Burying a greasy surface is harder when charged groups sit along its edge. This site on a thiosulfate sulfurtransferase from Pseudomonadota posed that problem: phenylalanine, valine, leucine and methionine side chains lay close to glutamates, which are costly to strip of water unless they receive a polar partner. The design was an 81-residue minibinder. Every structure and binding outcome here was computed, and nothing was measured.

The target sequence: MKDAVADPHIVKLDVRDVDEWIAESSSPYGKDFCPRKGRIPGSVWLEWYRMMKPTPTGQMFKSPAEILAECATVGIRRDTPVVVFCFKGARASNTFVALEEAGIRDVRLYLGSWNEWSRDPSLPIDEGLPY

The starting binder: MRLIGDDPFYVIRIDFDDGTRFTLIIEADDDDDIEIYALVATDPNGNKFPYDEDNIYDMFRNLLEQLKKEPNVTITIERRQ

The predicted pose of the binder on its target:
């Protein structure tokens, strides 16, 4: 992940909920669960639900074309290298499958995610509001 | 000291002749504990259904039932990092 943060050609894709993205909560398990609130530097944001649509029988992935349209809103194309992360890997792993099945060629997964990144005080974060 | 983001994970794809697919994302950590991060079922029409932890048992049951019916299955295992 450190190498990805240093490389502006790799998109760092945060798929956490809005309260985590805006640094209001550190986790889905409590506002102060982690010692720090914020973002991994240079991240772009798509909530993991953006890959899905509701059906009568539950959540289903959007079509490949719909997923690629969502990704395009944050500058991701089929050939864009992408590292996906969330809080502890579960939401990011679902997104990893969605992006690969949609035809994105270089999708990587940071399973440690915000839970791991936020606990090392030597690692940089972006604090406060993202706007 | 562990390096952040260096732990390997596995992508397991189980493909059936009718186009049915099961995709798993798993990690084996240093303590040999196994964690399942994602489970996605693809139907013969290409519709993809992510399961959560509450439904993972039902997905494995469906996989086993499919295996009993279908003698030809392709399993691919890719180690990623």
């Amino acid at each position: 992940m450190k190498d990805a943060v240093a490389d502006p050609h790799i998109v760092k894709l945060d798929v956490r909920d809005v309260d985590e993205w805006i640094a209001e909560s550190s986790s889905p398990y409590g506002k102060d669960f982690c010692p720090r609130k914020g973002r991994i530097p240079g991240s772009v944001w798509l909530e993991w639900y953006r890959m899905m649509k509701p059906t009568p029988t539950g959540q289903m992935f959007k079509s490949p074309a719909e997923i690629l349209a969502e990704c395009a809103t944050v500058g991701i194309r089929r050939d864009t290298p992408v590292v996906v992360f969330c809080f502890k890997g579960a939401r990011a792993s679902n997104t990893f499958v969605a992006l690969e099945e949609a035809g994105i060629r270089d999708v990587r997964l940071y399973l440690g995610s915000w839970n791991e990144w936020s606990r090392d005080p030597s690692l940089p974060i972006d604090e406060g509001l993202p706007y | 000291m562990r390096l952040i983001g260096d732990d390997p994970f596995y992508v397991i794809r189980i493909d059936f002749d009718d186009g049915t697919r099961f995709t798993l994302i798993i990690e084996a950590d240093d303590d040999d504990d196994i964690e399942i991060y994602a489970l996605v079922a693809t139907d013969p029409n290409g519709n993809k259904f992510p399961y959560d932890e509450d439904n993972i048992y039902d997905m494995f049951r469906n996989l086993l039932e499919q295996l009993k019916k279908e003698p030809n299955v392709t399993i691919t295992i890719e180690r990623r990092q």

In the starting model, the binder laid its strands across the target helix carrying S93, F96 and V97. Binder arginines paired with the target's E100 and E101, and the binder's fourth strand ran alongside target M60 and F61. Each variant was built on the running best and compared with it.

The first variant was I4S/I25V. Binder I4, in the N-terminal loop, had touched target L123, while I25 had rested on the target's S93, F96 and V97. With these substitutions, binding was predicted to persist about unchanged, and the starting design stayed. S4 hydrogen-bonded to target E116, and the shorter V25 reached only S93. New contacts from the loop may have offset the lost packing, or neither may have mattered much.

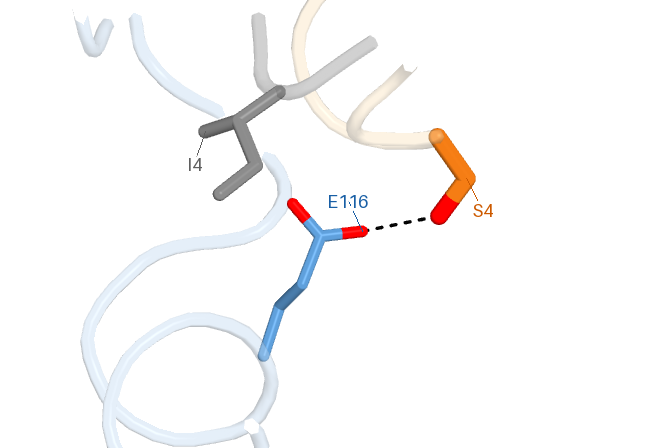
I4S beside target E116, with the old binder laid onto the new pose; in the close-ups, old side chains are gray, new ones orange and target residues blue. Only one of the repeated predictions is pictured each time, with dashes for its possible hydrogen bonds; only those that persist from model to model count as bonds in the text.

R21Q/R80K changed a pair of binder arginines. R21 had formed a salt bridge with target E101. R80 had bridged to target E100, leaned on F96 and hydrogen-bonded to the backbone of V107. Predicted affinity slipped, and the pair was dropped. Q21 hardly reached E101, which paired with binder K48 instead. K80 kept the E100 and F96 contacts but lost the backbone bond. Arginine's broad guanidinium can serve several acceptors more easily than lysine's amine, a plausible explanation, though the loss at position 21 could also have contributed.

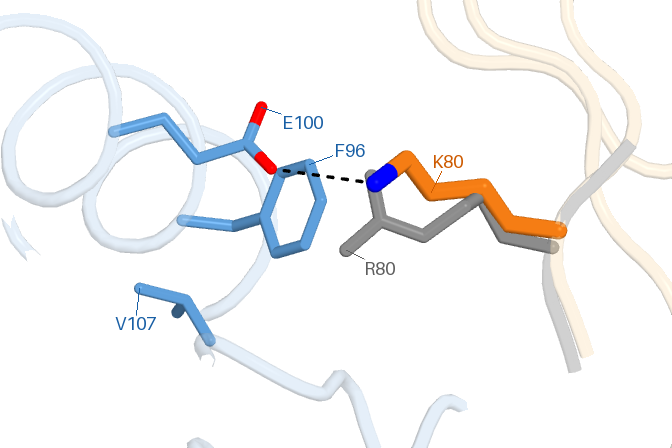
R80K with target F96, E100 and V107.

Next came Y37H/K48S. Binder Y37 had covered target G89 and L111, and K48 had lain against target F61 and E101 while sharing a backbone hydrogen bond with F61. The computed verdict was stabilizing, and this became the running best. H37 kept the tyrosine's contacts. S48 held on to F61 and hydrogen-bonded to E101, although binder R21 lost its salt bridge there. A short hydroxyl-bearing side chain may have suited this spot better than a flexible lysine, but the two substitutions were not tested separately.

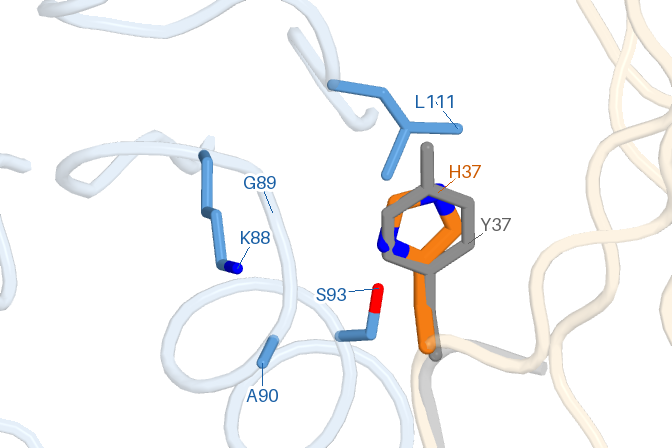
Y37H among target K88, G89, A90, S93 and L111.

In L3P/T42V, binder L3 had had no steady partner and T42 had only grazed target E101. The variant showed poorer predicted binding and was set aside. Neither new residue made a lasting contact. Binder S48 lost its hydrogen bond to E101, which went back to R21, and A38 parted from target N94, despite new hydrogen bonds nearby. Swapping threonine's hydroxyl for a methyl may have disturbed the polar arrangement around E101, although the proline could not be cleared of blame.

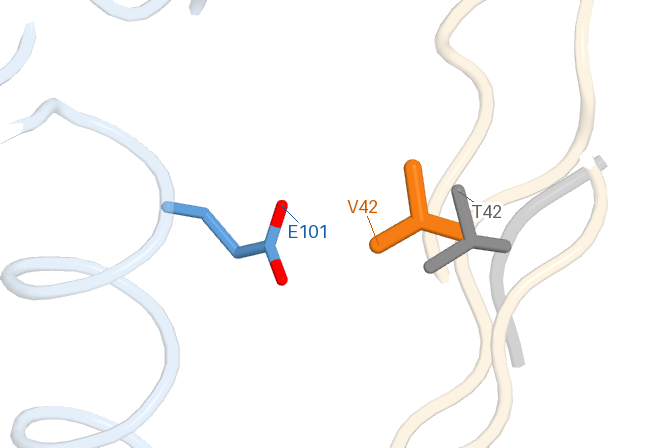
T42V near target E101.

I4H/G5Y altered the binder's N-terminal loop, where I4 had come to touch target K2, E116 and L123, and the backbone of G5 bonded to E116. Against the running best, the prediction was a tie, so nothing was carried forward. Both new residues made backbone hydrogen bonds to E116, and Y5 spread over target K2 and Y110. The added aromatic surface apparently bought little at this edge of the site.

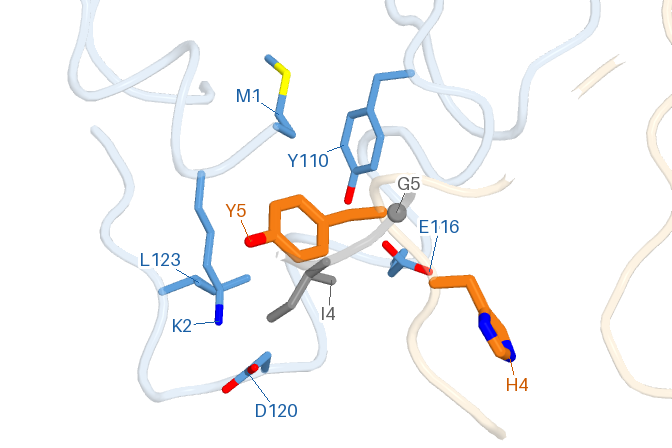
I4H/G5Y with target M1, K2, Y110, E116, D120 and L123.

M1I/E27N replaced binder M1, which had touched target D3, and E27, which had lain against target L111. Modelled binding stayed level, leaving the running best in place. Neither I1 nor N27 found a steady partner, and binder D7 sat near the like-charged target E116. The original contacts seemed to have been dispensable.

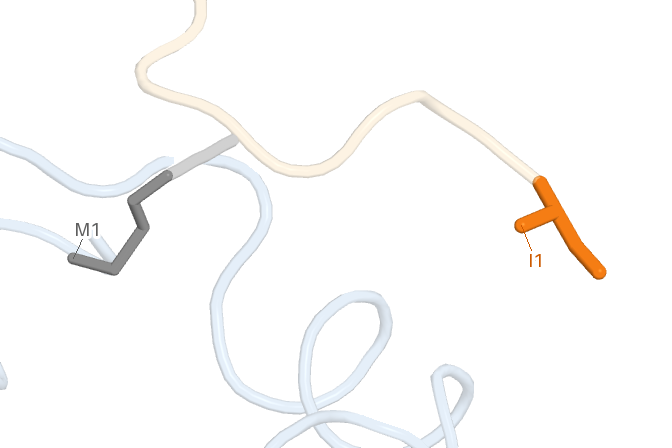
M1I, with the old binder laid onto the new pose and no target residue close enough to draw.

H37Y/N55E restored the binder's tyrosine where H37 had touched target G89 and L111, and changed N55, a helix residue with no steady target contact. With this pair applied, the predicted interaction strengthened. It became the running best, now carrying S48 and E55 relative to the start. Y37 met the same partners as the histidine, E55 stayed clear of the target, and binder E53 settled against target A90. The larger ring might have covered its patch better, or the added charge might have acted indirectly; the contacts did not settle which.

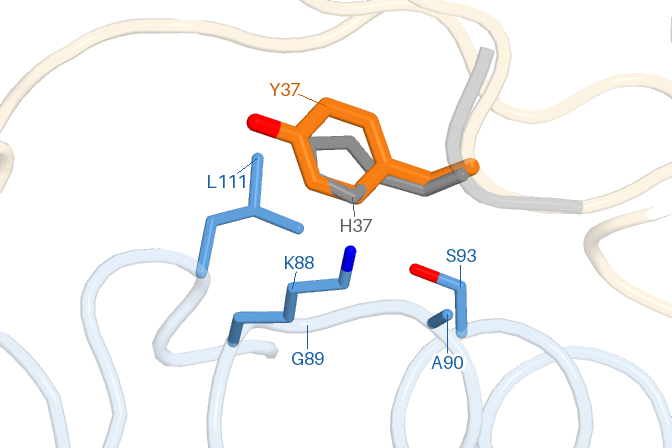
H37Y with target K88, G89, A90, S93 and L111.

I4K/Y51H involved binder loop residues with only faint contacts, I4 to target E116 and Y51 to target N94. Computed affinity was preserved, and the running best stood. K4 bonded to E116 through its backbone, H51 remained marginal, and binder L3 picked up target K2, Y110 and W117. Binder E53 left A90 without an evident penalty, which suggested that this contact was not essential.

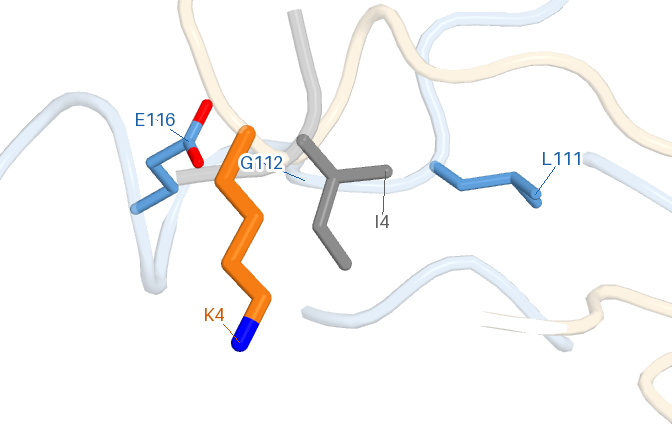
I4K near target L111, G112 and E116.

Y37Q/V40I changed the binder's third strand, where Y37 had covered target G89 and L111 and V40 had nestled against target F61 and V97. The model judged the pair neutral, and it was not kept. Q37 retained both partners and added a hydrogen bond to the backbone of target A90, while I40 matched the valine's contacts. Position 37 evidently did not require a ring, and position 40 had room for another methylene.

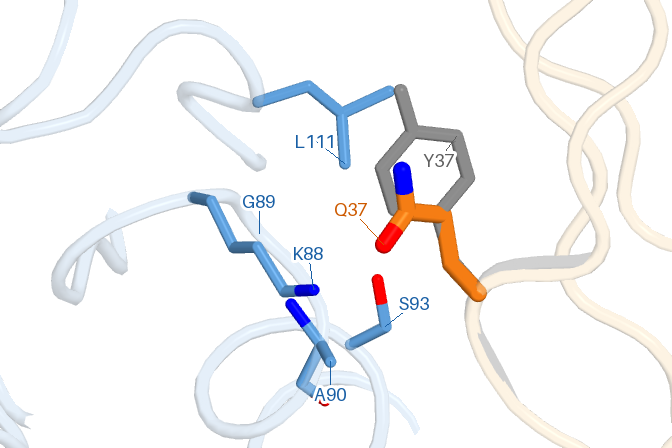
Y37Q with target K88, G89, A90, S93 and L111.

In F9L/S48A, binder F9 had spanned target F96, L109 and L111, and S48 had engaged target F61 and E101. This variant showed far poorer predicted binding and was discarded. L9 no longer reached F96. A48 preserved the backbone pairing with F61 but had no hydroxyl to offer E101. Losing the aromatic contact, the hydrogen bond or both could have caused the drop.

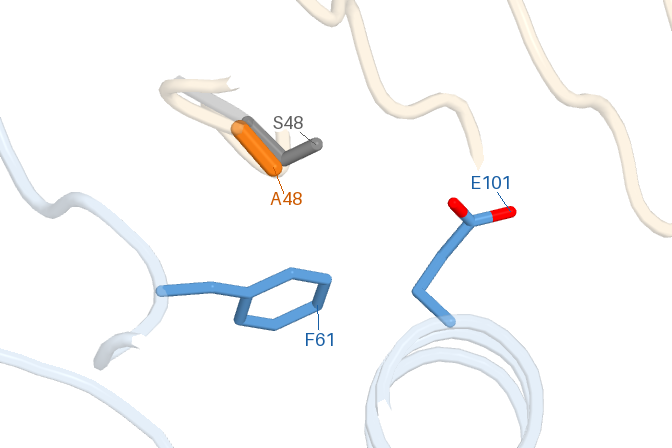
S48A beside target F61 and E101.

L3H/Y37Q paired a change at binder L3, which had no steady partner, with glutamine again replacing the tyrosine over target G89 and L111. The computed comparison came out even, and the running best was unchanged. H3 found no lasting contact. Q37 touched L111 and again bonded to the backbone of target A90, supporting the idea that a polar contact could stand in for some of the ring's packing.

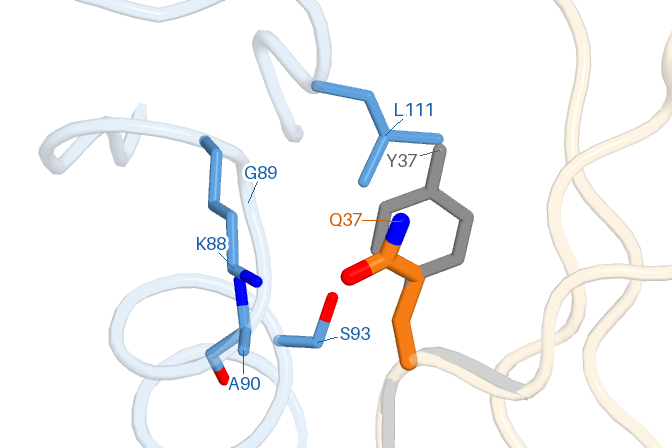
Y37Q, from L3H/Y37Q, with target G89, A90, S93 and L111.

V40L/S48G changed two binder residues that shared target F61: V40 had also touched V97, and S48 had bonded to E101. Predicted binding deteriorated sharply, and the variant was dropped. L40 kept the valine's partners and added target N94, which binder A38 lost. G48 gave up both F61 and E101 and merely brushed target Q59. Glycine's flexibility probably loosened the strand pairing, though the differently branched leucine may also have crowded its neighbours.

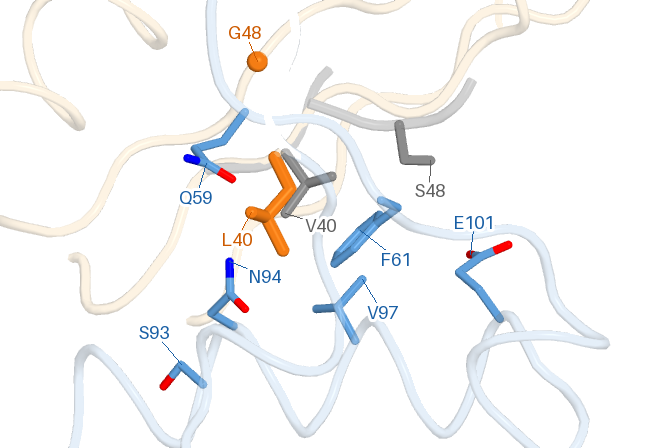
V40L/S48G with target Q59, F61, S93, N94, V97 and E101.

For G5N/R61E, binder G5 had skimmed target M1, Y110 and E116, while the binder's own R61, in its helix, had no steady contact. With these changes, binding was expected to hold steady, and neither was adopted. N5 rested against target Y110, and E61 stayed off the interface. Even a charge reversal seemed tolerable that far from the contact surface.

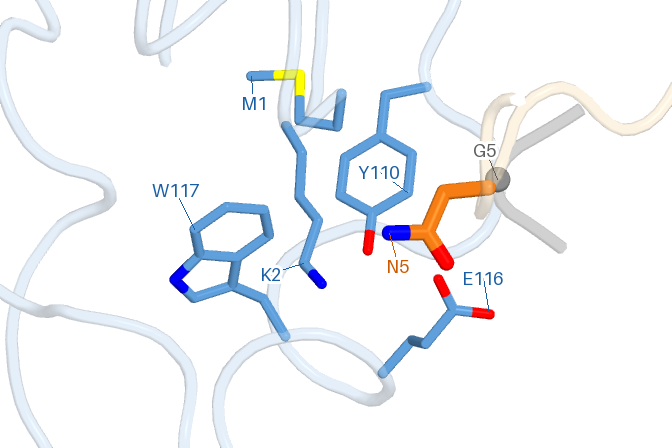
G5N near target M1, K2, Y110, E116 and W117.

R13Q/S48D changed binder R13, the salt-bridge partner of target E100, and S48, which had bonded to target F61 and E101. Predicted affinity fell steeply, and the running best remained. The model could not place this variant reliably, so its contacts could not be read. Removing a positive charge near one glutamate while adding a negative charge near another was a likely cause, with the share of each unknown.

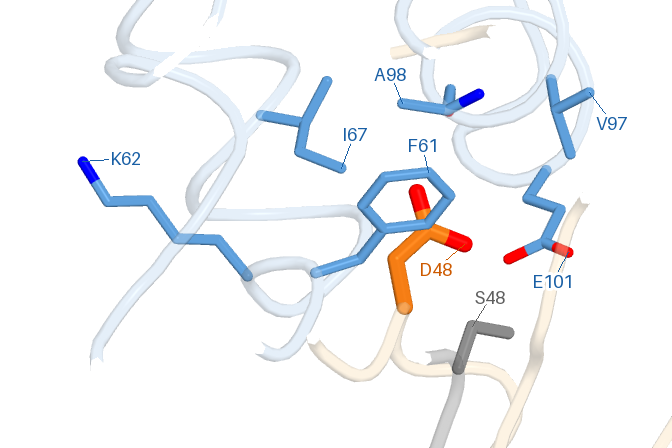
S48D laid onto the earlier design's pose, with target F61, K62, I67, V97, A98 and E101.

In M1T/A38T, binder M1 had no steady partner, whereas A38 had sat against target S93 and N94. The computed effect was destabilizing, and the pair was rejected. T1 made no lasting contact, and T38 kept S93 but lost N94. Since position 1 had already tolerated a change, the likelier explanation was that a branched side chain fitted poorly where alanine had lain close to the target helix.

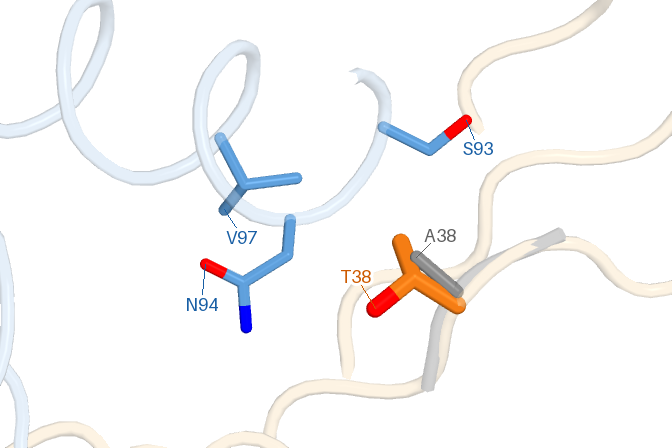
A38T against target S93, N94 and V97.

G5N/F49L combined the asparagine at lightly engaged binder G5 with a change at F49, which had rested on target M60. The variant showed much poorer modelled binding and was not retained. N5 only grazed target E116, L49 scarcely reached M60, and the binder shifted on the target. Binder N47 also left M60, and S48 lost its backbone-to-backbone bond with F61, though it bonded to that backbone in another way. G5N had been tolerated earlier, so the loss of the ring was the probable cause. Aromatic faces pair well with methionine, and this one may have held the strand in place.

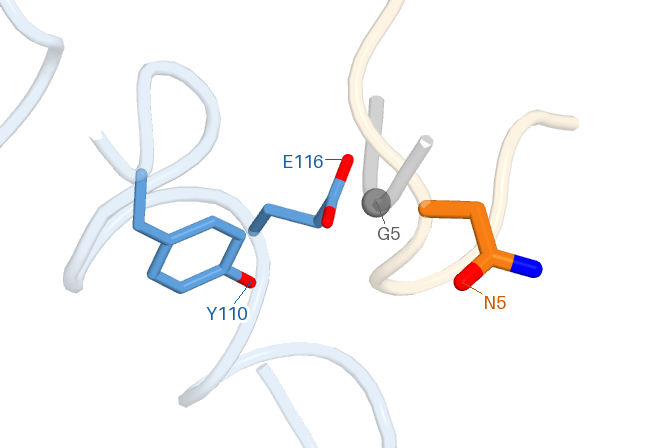
G5N, from G5N/F49L, near target Y110 and E116.

G5S/I25V again changed binder G5, with its glancing contacts, and shortened I25, which had touched target S93, F96 and V97. The predicted result was a draw, leaving the running best as it was. S5 stayed marginal and V25 reached only S93. With little gained in the loop this time, the isoleucine's extra reach appeared to be optional.

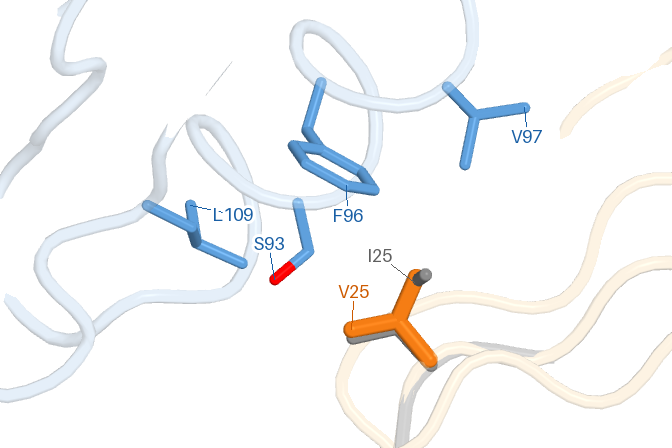
I25V with target S93, F96, V97 and L109.

L3F/Y37S enlarged the unengaged binder L3 and shrank Y37, which had covered target G89 and L111. Computed binding worsened greatly, and the variant was discarded. F3 only brushed target K2 and E116. S37 made just faint contacts with its patch, and binder A38 lost target N94. Tyrosine, histidine and glutamine had all reached L111, so serine was probably too short.

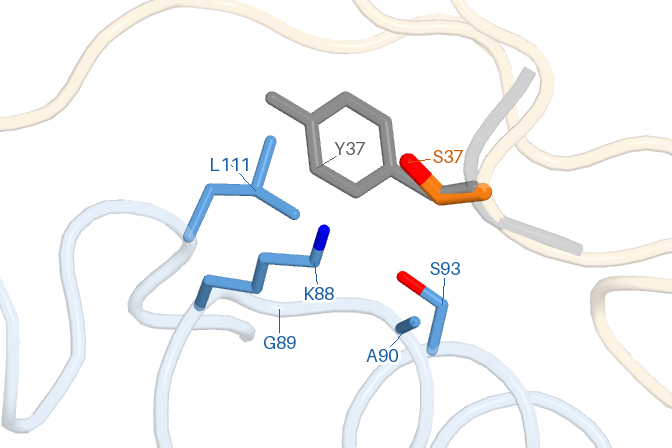
Y37S with target K88, G89, A90, S93 and L111.

M1Q/L3F changed binder M1 and L3, neither of which had a steady partner. Binding was predicted to stay much the same, and the running best was kept. Q1 found no partner and F3 only grazed target E116. That F3 was tolerated here pointed to Y37S as the source of the preceding loss.

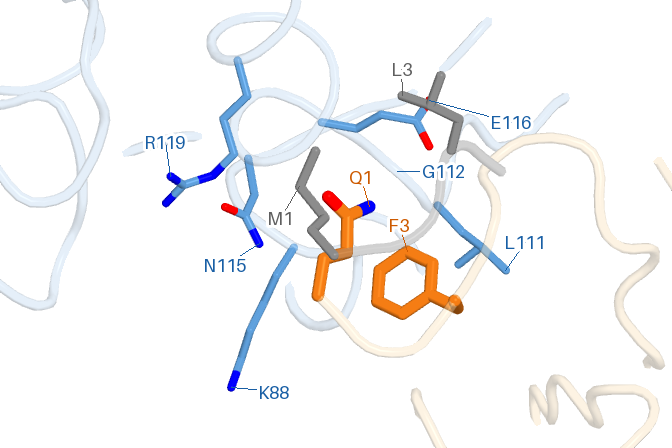
M1Q/L3F near target K88, L111, G112, N115, E116 and R119.

The best design overall came from H37Y/N55E and differed from the start only by K48->S and N55->E. It was predicted to bind better than the starting design, with a confidently modelled interface in which binder E53 also formed a salt bridge with target K88.

Its sequence: MRLIGDDPFYVIRIDFDDGTRFTLIIEADDDDDIEIYALVATDPNGNSFPYDEDEIYDMFRNLLEQLKKEPNVTITIERRQ

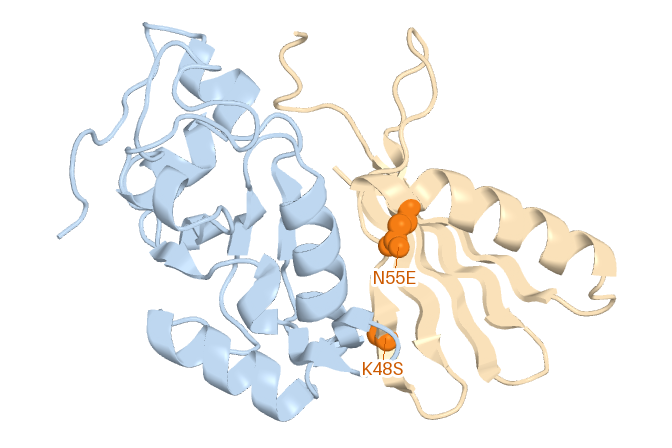
The whole final complex, with the target pale blue, the binder pale orange and the side chains that differ from the start as orange spheres.

The predictions favored a binder that covered the target's nonpolar patches and gave its glutamates polar partners. The clearest needs were an aromatic ring at binder position 49 against target M60, and enough length at 37 to reach target L111, whether from tyrosine, histidine or glutamine. Alanine suited position 38, close to target S93 and N94, and valine or isoleucine suited 40, against target F61 and V97.

At binder position 48, the models favored serine, pairing with target F61 through its backbone and with E101 through its side chain. Variants with alanine, glycine or aspartate there all fared far worse, though each carried a second substitution. With the same caveat, the predictions supported keeping binder F9 on target F96, R13 and R80 at target E100, and R21 and T42 near target E101.

The changes to avoid, by these predictions, were cutting position 37 down to serine, trading the ring at 49 for leucine, adding bulk at 38 and making the surface opposite E100 and E101 more negative. The binder's N-terminal loop accepted many side chains, but extra contacts there brought no predicted gain.